The target was a bacterial DUF4258 domain-containing protein: MSGPLVRIKRLILAGRYRFTDKATVERESDSLSEKDVLESIMNAQRIYKTINSTSPQKKTRREKLYVILSFNYDDILVYTKGKIDQEPDGSDTFYVLVSSKRSVYDKELRK

The starting nanobody, numbered sequentially rather than by an antibody scheme, was: EVQLVESGGGLVQPGGSLRLSCAASGFTISSYVMSWVRQAPGKGLEWIGEIFPDGFTVYNPSLKSLVTISRDNSKNTLYLQMNSLRAEDTATYYCTAIDLDDDDDDFTPKYWGQGTTVTVSS

Modelled complex:
């Protein structure tokens, strides 16, 4: 079975991704296009870390959030956090970006 | 008390090679993501690369052919090997440590070194 990074990249190549409102606001505040963010994910060599997300009410569904820190093709270091949505049968449907912004390292370059 | 102390900087001629060291005390470097960054005079920070606890390395694509990051866990020391140095590599070089167990939404380094200065004369 393919690892999560390969699954994420396949979904992006298939056009099966979306940005939440939070991710869009963060991205636009950092003057990043969707292309800038997606390029950073396609360049990624590994998942930086995986967070097990639970709701305050501990619902039956567990979500894994994948953190990626990677350069896009313009050498912008981009932070993303996202989740893989699945059908009930376990098949992947969409990659949902819940956060997208410039990394803290890159932000020290901004004035 | 935690410290990161860079050393090995100095004056070097173009085309030369240099190895920088980052000696850590007060924590175990193999438990952190250890990184190198640099800052040229009058410029912002440039990320060079990092080494993960499992030994996996990730590099700035523009520098990958010129640099190698390594560590010696028995000496608690991080290294940066630089080759084919040019005037544009003149900078202060810092090591940083990022705690992966930090739940913060940004990857702010927990520890920073004081830096070591590399000057490449032309």
């Amino acid at each position: 079975m393919s690892g999560p990074l390969v699954r994420i990249k396949r979904l992006i190549l298939a056009g099966r991704y979306r940005f939440t409102d939070k991710a869009t606001v963060e991205r636009e505040s950092d003057s990043l296009s969707e292309k800038d963010v997606l390029e950073s994910i396609m360049n990624a060599q590994r998942i930086y870390k995986t967070i097990n997300s639970t709701s305050p009410q501990k619902k039956t569904r567990r979500e894994k959030l994948y953190v990626i820190l990677s350069f896009n093709y313009d050498d912008i270091l981009v932070y993303t956090k996202g989740k893989i949505d699945q059908e009930p049968d376990g098949s992947d449907t969409f990659y949902v970006l819940v956060s997208s912004k410039r990394s803290v390292y890159d932000k020290e370059l901004r004035k | 008390e935690v410290q990161l102390v860079e050393s090995g900087g100095g004056l070097v001629q173009p085309g030369g090679s240099l190895r920088l060291s980052c000696a850590a005390s007060g924590f175990t470097i193999s438990s952190y993501v250890m990184s190198w960054v640099r800052q040229a005079p009058g410029k912002g920070l440039e990320w060079i690369g990092e080494i993960f606890p499992d030994g996996f390395t990730v590099y700035n694509p523009s520098l990958k052919s010129l640099v190698t990051i390594s560590r010696d866990n028995s000496k608690n020391t991080l290294y940066l090997q630089m080759n084919s140095l040019r005037a544009e590599d003149t900078a202060t070089y810092y090591c940083t440590a990022i705690d992966l167990d930090d739940d913060d939404d940004d990857f702010t380094p927990k520890y920073w070194g004081q830096g070591t200065t590399v000057t490449v004369s032309s």

All structures and binding outcomes described here were predicted by computation, not measured.

The first variant was D54N/P109L, which removed a charge from the binder's CDR2 and a proline from its CDR3. Neither original residue had assignable contacts, because the starting design could not be placed reliably on the target. Relative to this parent sequence, predicted binding deteriorated. The variant could not be placed either, leaving no structural explanation.

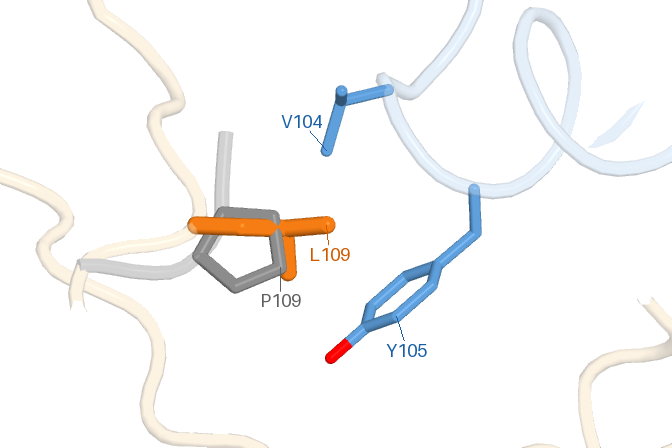
Binder P109L near target V104 and Y105, with the old binder overlaid on the new pose, the old side chain gray, the new one orange and target residues blue. These views use one predicted model apiece and draw its polar contacts as dashes; the description keeps to bonds found in a majority of the models.

Next, I98N put a polar amide in CDR3 in place of an isoleucine with no known partners. The variant showed improved predicted binding and became the parent sequence. A defined complex now emerged, with N98 just grazing target Y48 and K49. Such light contact did not by itself explain the gain.

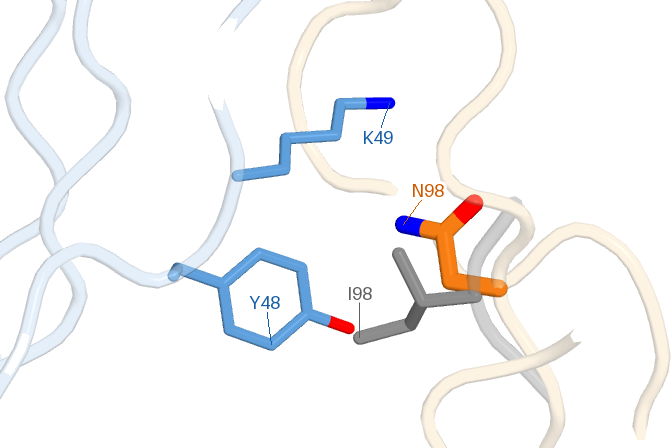
Binder I98N beside target Y48 and K49, with the old binder overlaid on the new pose.

F52V/F107S removed two aromatic rings. In CDR2, F52 had rested against target R46 and Y48, while F107 in CDR3 had lain among target Y48, L69, Y79 and Y105. Predicted binding was far down against the parent, and the variant had no reliable placement. Lost packing around target Y48 was a likely cause, although the two substitutions could not be separated here.

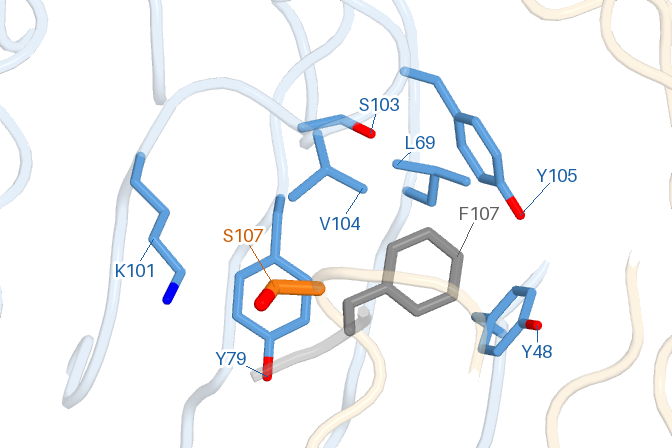
Binder F107S, overlaid on the earlier pose, among target residues including Y48, L69, Y79 and Y105.

T108V exchanged a hydroxyl for a methyl on a CDR3 residue that only brushed target V104. Relative to the parent, predicted binding was essentially unchanged, and threonine stayed. The valine made no persistent target contact, suggesting a peripheral position.

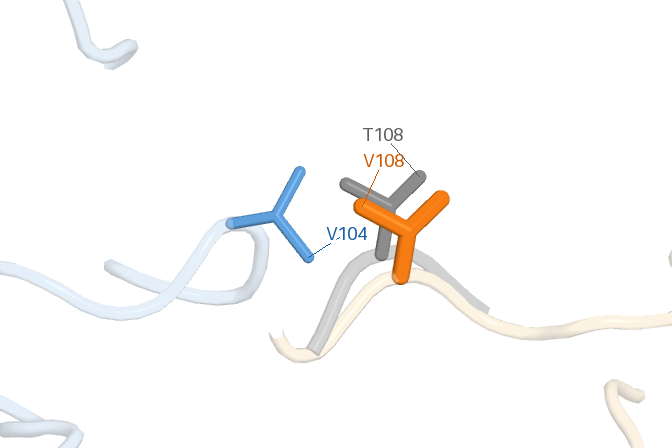
Binder T108V beside target V104.

D54Y replaced the CDR2 aspartate that formed a salt bridge with target R46. The variant showed greatly reduced predicted binding and no longer settled into a defined complex. Tyrosine offered the arginine no negative charge, so the lost ion pair, perhaps with the added bulk, was the probable cause.

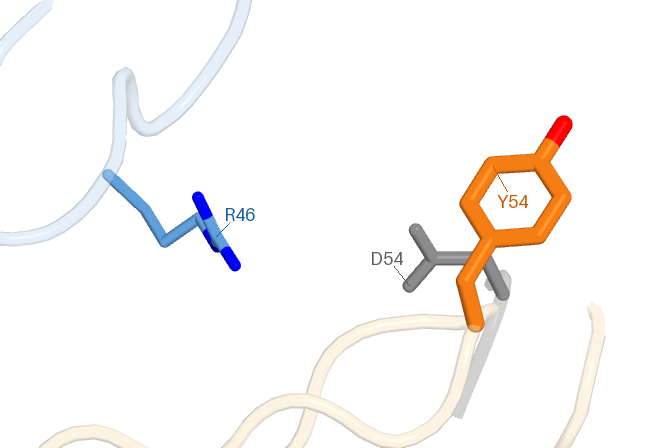
Binder D54Y beside target R46.

V33A/F107L shrank two hydrophobic side chains: V33 in CDR1, which touched target Y48, and F107, which touched target Y48, L69, Y79 and Y105. Predicted binding was up by a large margin, and this became the parent sequence. A33 still met Y48, while L107 kept Y48, L69 and Y79 and traded Y105 for V67. Elsewhere, binder E50 gained a hydrogen bond to target Y48, binder L100 packed against the same tyrosine, and binder D106 reached target K101. The smaller side chains may have let the loops seat more closely, but neither substitution could be credited alone.

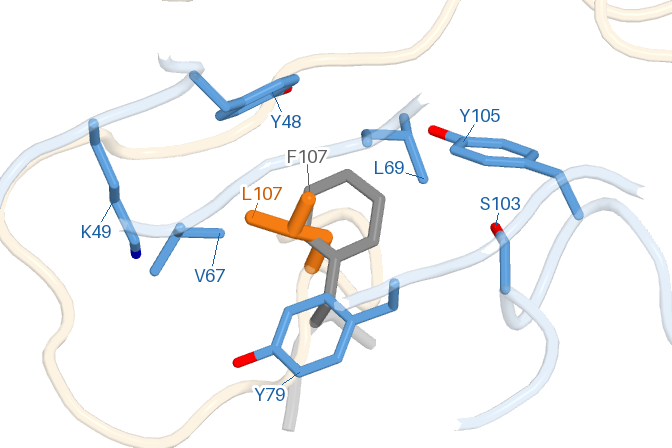
Binder F107L among target residues including Y48, V67, L69, Y79 and Y105.

N98G deleted a side chain that by now hydrogen-bonded to target Y48. Relative to the parent, modelled binding deteriorated. Glycine scarcely reached Y48, and the acidic stretch of CDR3 shifted: binder D105 left target K49 for K22 and K81, while binder D103 and D106 lost target I51 and K101, respectively. The asparagine had probably helped position the loop.

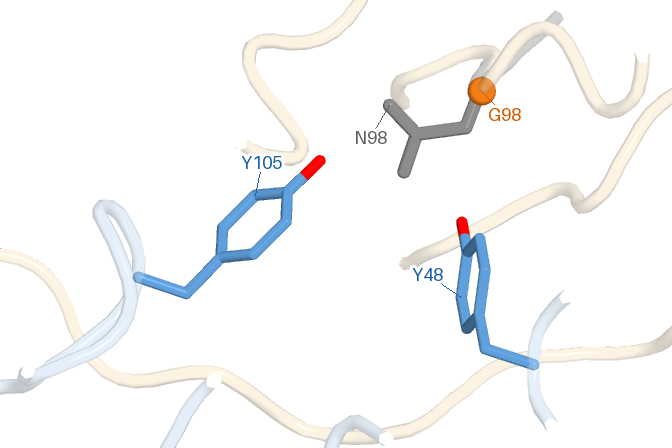
Binder N98G near target Y48 and Y105.

A33I/L100Y enlarged two residues that lay against target Y48, with L100 in CDR3 also touching target K49. The variant showed much weaker predicted binding. I33 still met Y48, but Y100 held only K49. Binder E50 lost its hydrogen bond to Y48, and binder D105 and D106 lost target K49 and K101. One or both larger residues may have crowded the space around Y48.

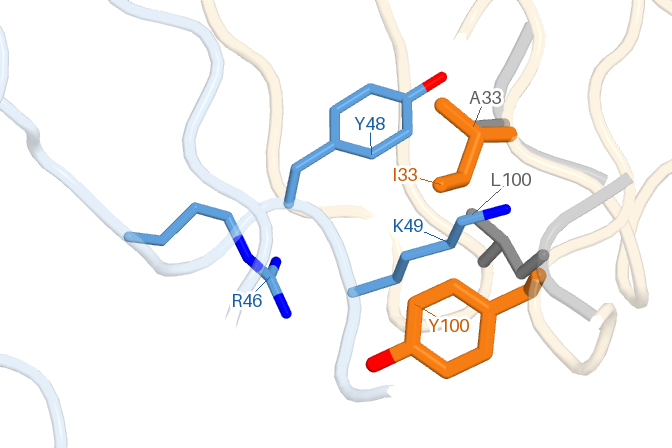
Binder A33I/L100Y with target R46, Y48 and K49.

F52Y added a hydroxyl to the ring lying against target R46 and Y48. Computed binding was sharply down against the parent. The tyrosine kept both partners, but binder A33 came away from Y48 and binder D106 from target K101. The hydroxyl may have disturbed a close fit, though the contacts only partly explained so large a loss.

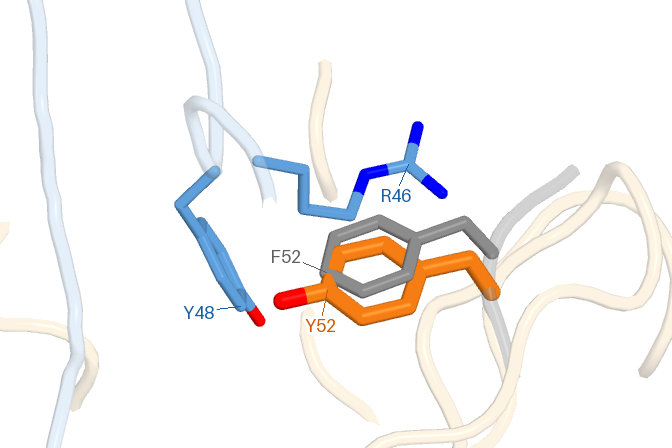
Binder F52Y beside target R46 and Y48.

V58E/L107Y changed a CDR2 valine that leaned on target R46, along with the leucine nestled among target Y48, V67, L69 and Y79. Relative to the parent, predicted binding worsened. E58 formed no salt bridge with R46 and only skimmed target L69. Y107 hydrogen-bonded to target Y48 and Y105 and reached V104, but gave up V67. Contacts from binder A33, D105 and D106 also went, and these losses seemed to outweigh the new hydrogen bonds.

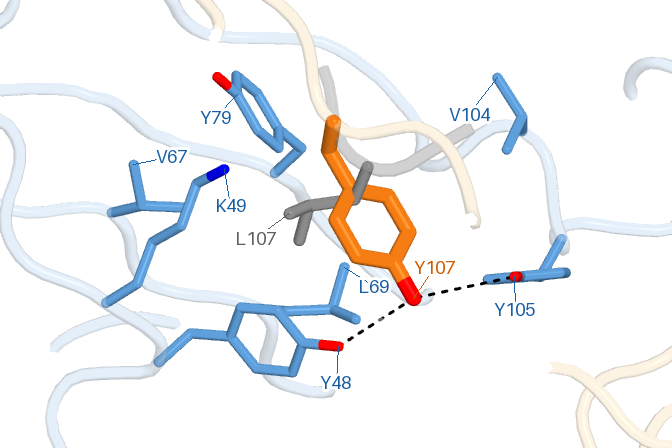
Binder L107Y among target residues including Y48, V67, L69, Y79 and Y105.

D54Y/L107V removed the salt bridge partner of target R46 and shortened the leucine on the target's Y48, V67, L69 and Y79 patch. The variant showed greatly reduced predicted binding, with no dependable binding mode. D54Y alone had done the same, so the valine's own effect remained unknown.

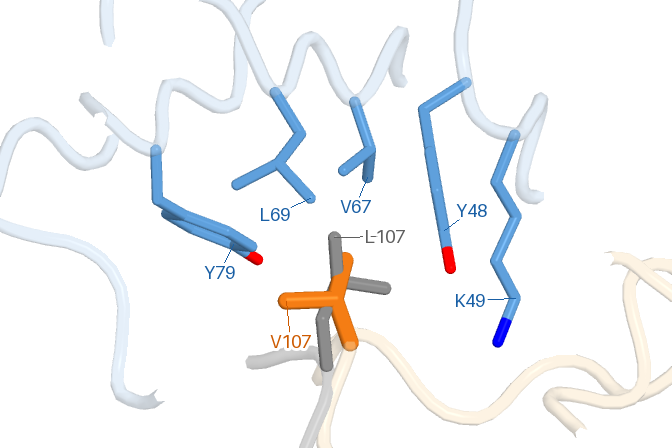
Binder L107V with target Y48, K49, V67, L69 and Y79.

L107Y was then made alone, replacing the leucine on that same hydrophobic patch. Predicted binding was down against the parent. The ring again reached target V104 and Y105 but missed V67. Binder A33 lost target Y48, binder D106 lost target K101, and binder D105 switched from target K49 to K81. Phenylalanine had also missed V67, suggesting that leucine's branched shape fitted here better than a flat ring.

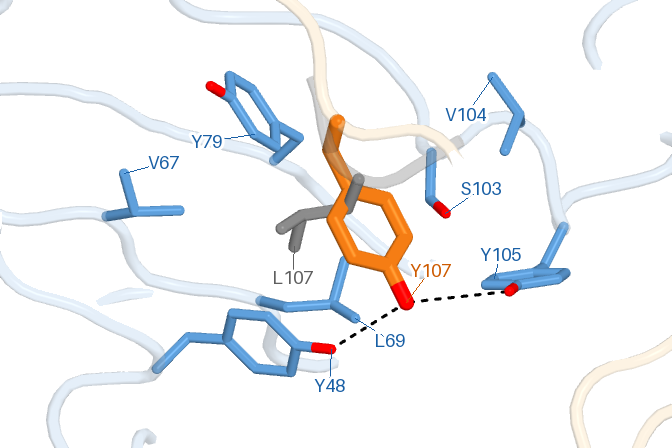
Binder L107Y with target residues including Y48, V67, L69, Y79, V104 and Y105.

P109I replaced the CDR3 proline resting on target Y105. Relative to the parent, modelled binding deteriorated. Isoleucine touched both target V104 and Y105, and binder G113 gained a backbone hydrogen bond to target R110. However, binder L107 lost target V67, A33 lost target Y48, and D105 again moved from target K49 to K81. Proline's constraint on the backbone probably mattered more than extra local packing.

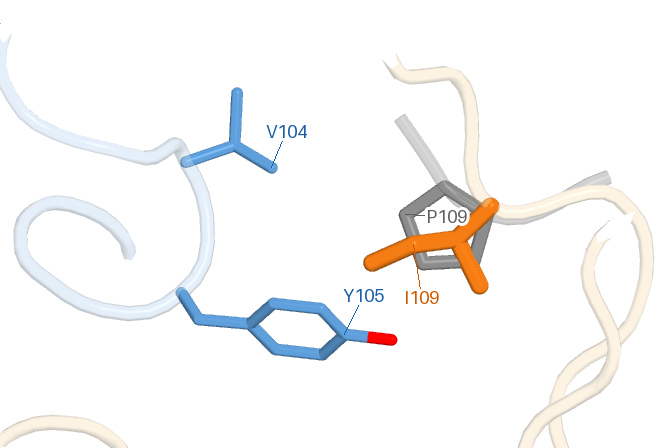
Binder P109I beside target V104 and Y105.

T108W put a large indole where threonine had only grazed target V104. The variant showed roughly unchanged predicted binding and was not carried forward. Tryptophan packed against V104, while binder T96 lost a hydrogen bond to target Y105. These may have cancelled, although the similar result with valine suggested a simply tolerant position.

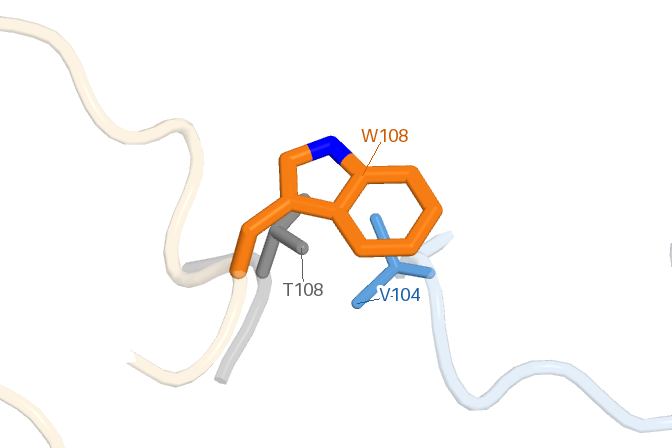
Binder T108W beside target V104.

F52V, this time alone, removed the ring that spanned target R46 and Y48. Predicted binding was far down against the parent. Valine kept R46 but fell short of Y48, and binder D106 lost target K101. Taken with F52Y, this suggested a need for phenylalanine's reach without a polar group at its tip.

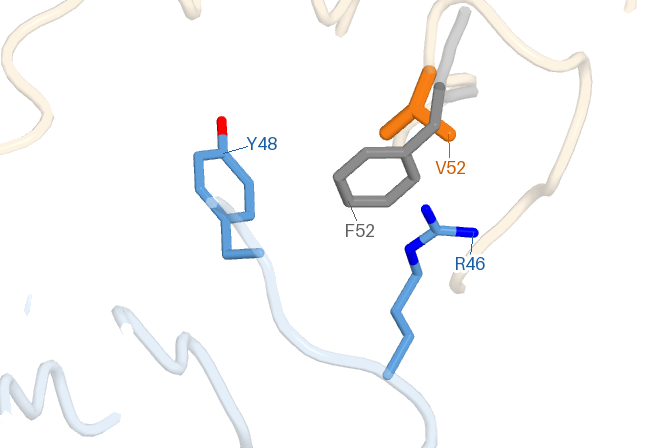
Binder F52V beside target R46 and Y48.

V58I/D105Y lengthened the valine against target R46 and replaced the CDR3 aspartate paired with target K49. Relative to the parent, computed binding deteriorated severely. I58 still met R46, but the new tyrosine only brushed target K49 and Y79. Binder D106 gained a hydrogen bond to Y79, while binder A33 lost target Y48. The missing salt bridge was a plausible cause, though a contribution from I58 could not be excluded.

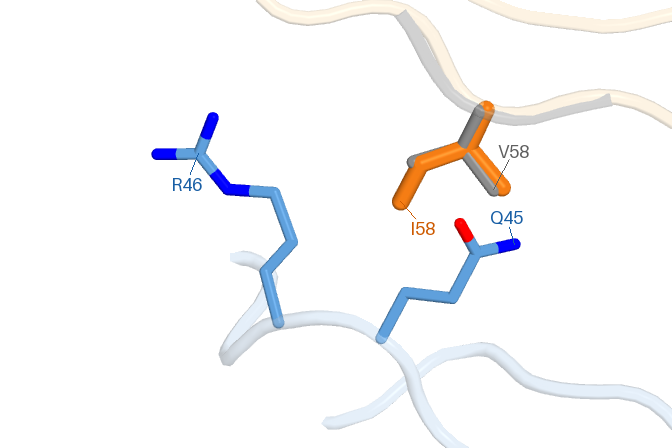
Binder V58I near target Q45 and R46.

S35V replaced a CDR1 serine that lay just within reach of target Y105. The variant showed improved predicted binding and became the parent sequence. Valine packed against Y105, although binder W112 gave up its own contact with that residue. A compact nonpolar side chain probably filled the space beside the aromatic ring better than serine had.

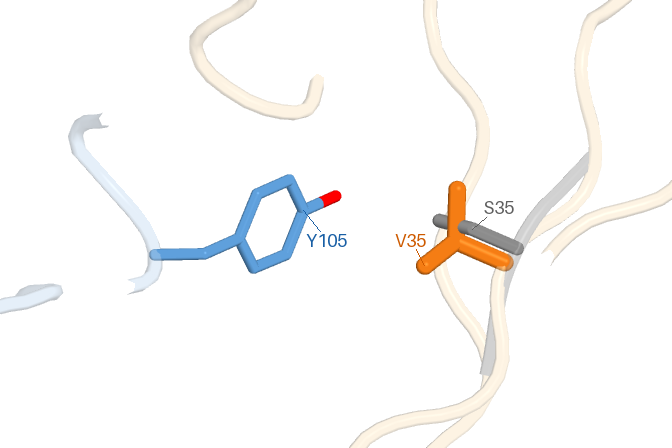
Binder S35V beside target Y105.

D105N/L107F neutralized the aspartate paired with target K49 and restored phenylalanine where leucine touched target Y48, V67, L69 and Y79. Predicted binding was steeply down against the parent. N105 found no lasting partner, F107 met only target Y79 and V104, and binder A33 and D106 lost target Y48 and K101. Either the lost charge or the poorer hydrophobic fit could have been responsible, or both.

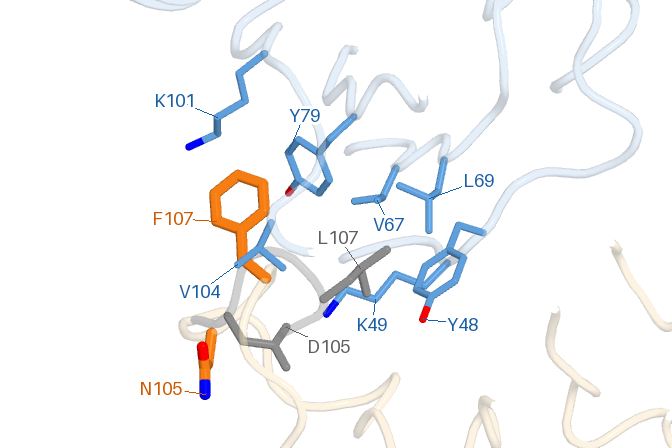
Binder D105N/L107F with target residues including Y48, K49, V67, L69, Y79 and V104.

T96I replaced the threonine at the base of CDR3 that hydrogen-bonded to target Y105. Relative to the parent, predicted binding deteriorated. Isoleucine made only glancing contact with Y105, and binder L100 and D106 lost their packing on target K49 and Y79. This position seemed to need a small polar partner for the tyrosine.

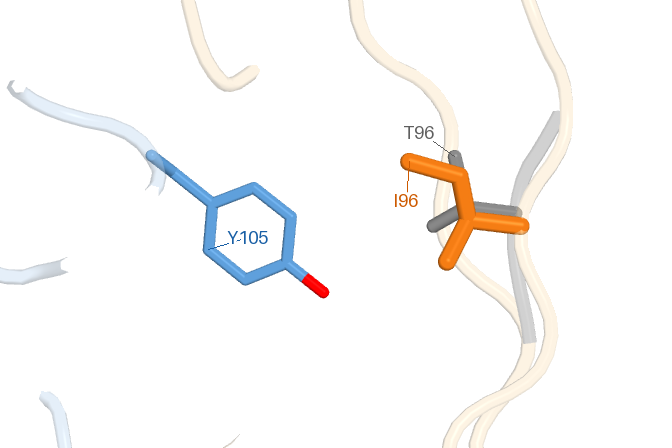
Binder T96I beside target Y105.

The best design overall carried V33A/S35V/I98N/F107L, had a confidently modelled interface and was predicted to bind far better than the start: EVQLVESGGGLVQPGGSLRLSCAASGFTISSYAMVWVRQAPGKGLEWIGEIFPDGFTVYNPSLKSLVTISRDNSKNTLYLQMNSLRAEDTATYYCTANDLDDDDDDLTPKYWGQGTTVTVSS

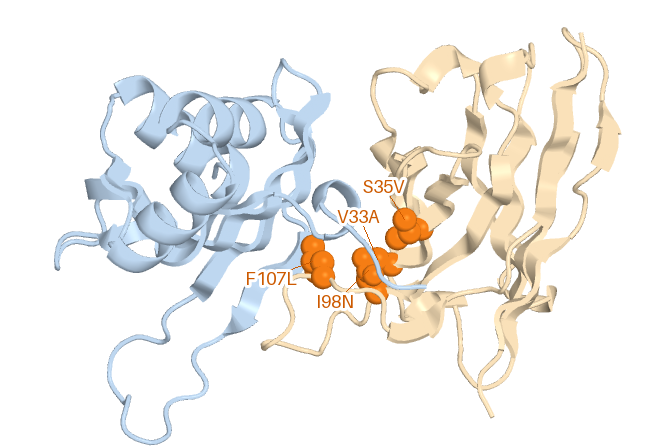
The whole final complex, with the target pale blue, the binder pale orange and the side chains of V33A/S35V/I98N/F107L as orange spheres.

The predictions favored a binder that fitted closely around two target tyrosines, offering each both nonpolar surface and hydrogen bonds. Target Y48 was surrounded by binder A33, F52, L100 and L107 and hydrogen-bonded by E50 and N98. Target Y105 lay against binder V35, V37, W47 and P109, with hydrogen bonds from T96 and N98. The preferred side chains were phenylalanine at 52, valine at 35, proline at 109, small polar residues at 96 and 98, and alanine at 33 together with a leucine at 107 that reached target V67.

Around this core, the favored design met the target's basic residues with aspartates, pairing binder D54, D105 and D106 with target R46, K49 and K101, respectively. The binder's framework also covered target F71, L77 and L109, although neither those contacts nor D106 were probed by substitution. Binder position 108 tolerated change without benefit. The predictions disfavored variants that removed the charge at 54 or 105, put an aromatic ring at 107, added bulk around target Y48, or gave up the hydrogen bonds at 96 and 98.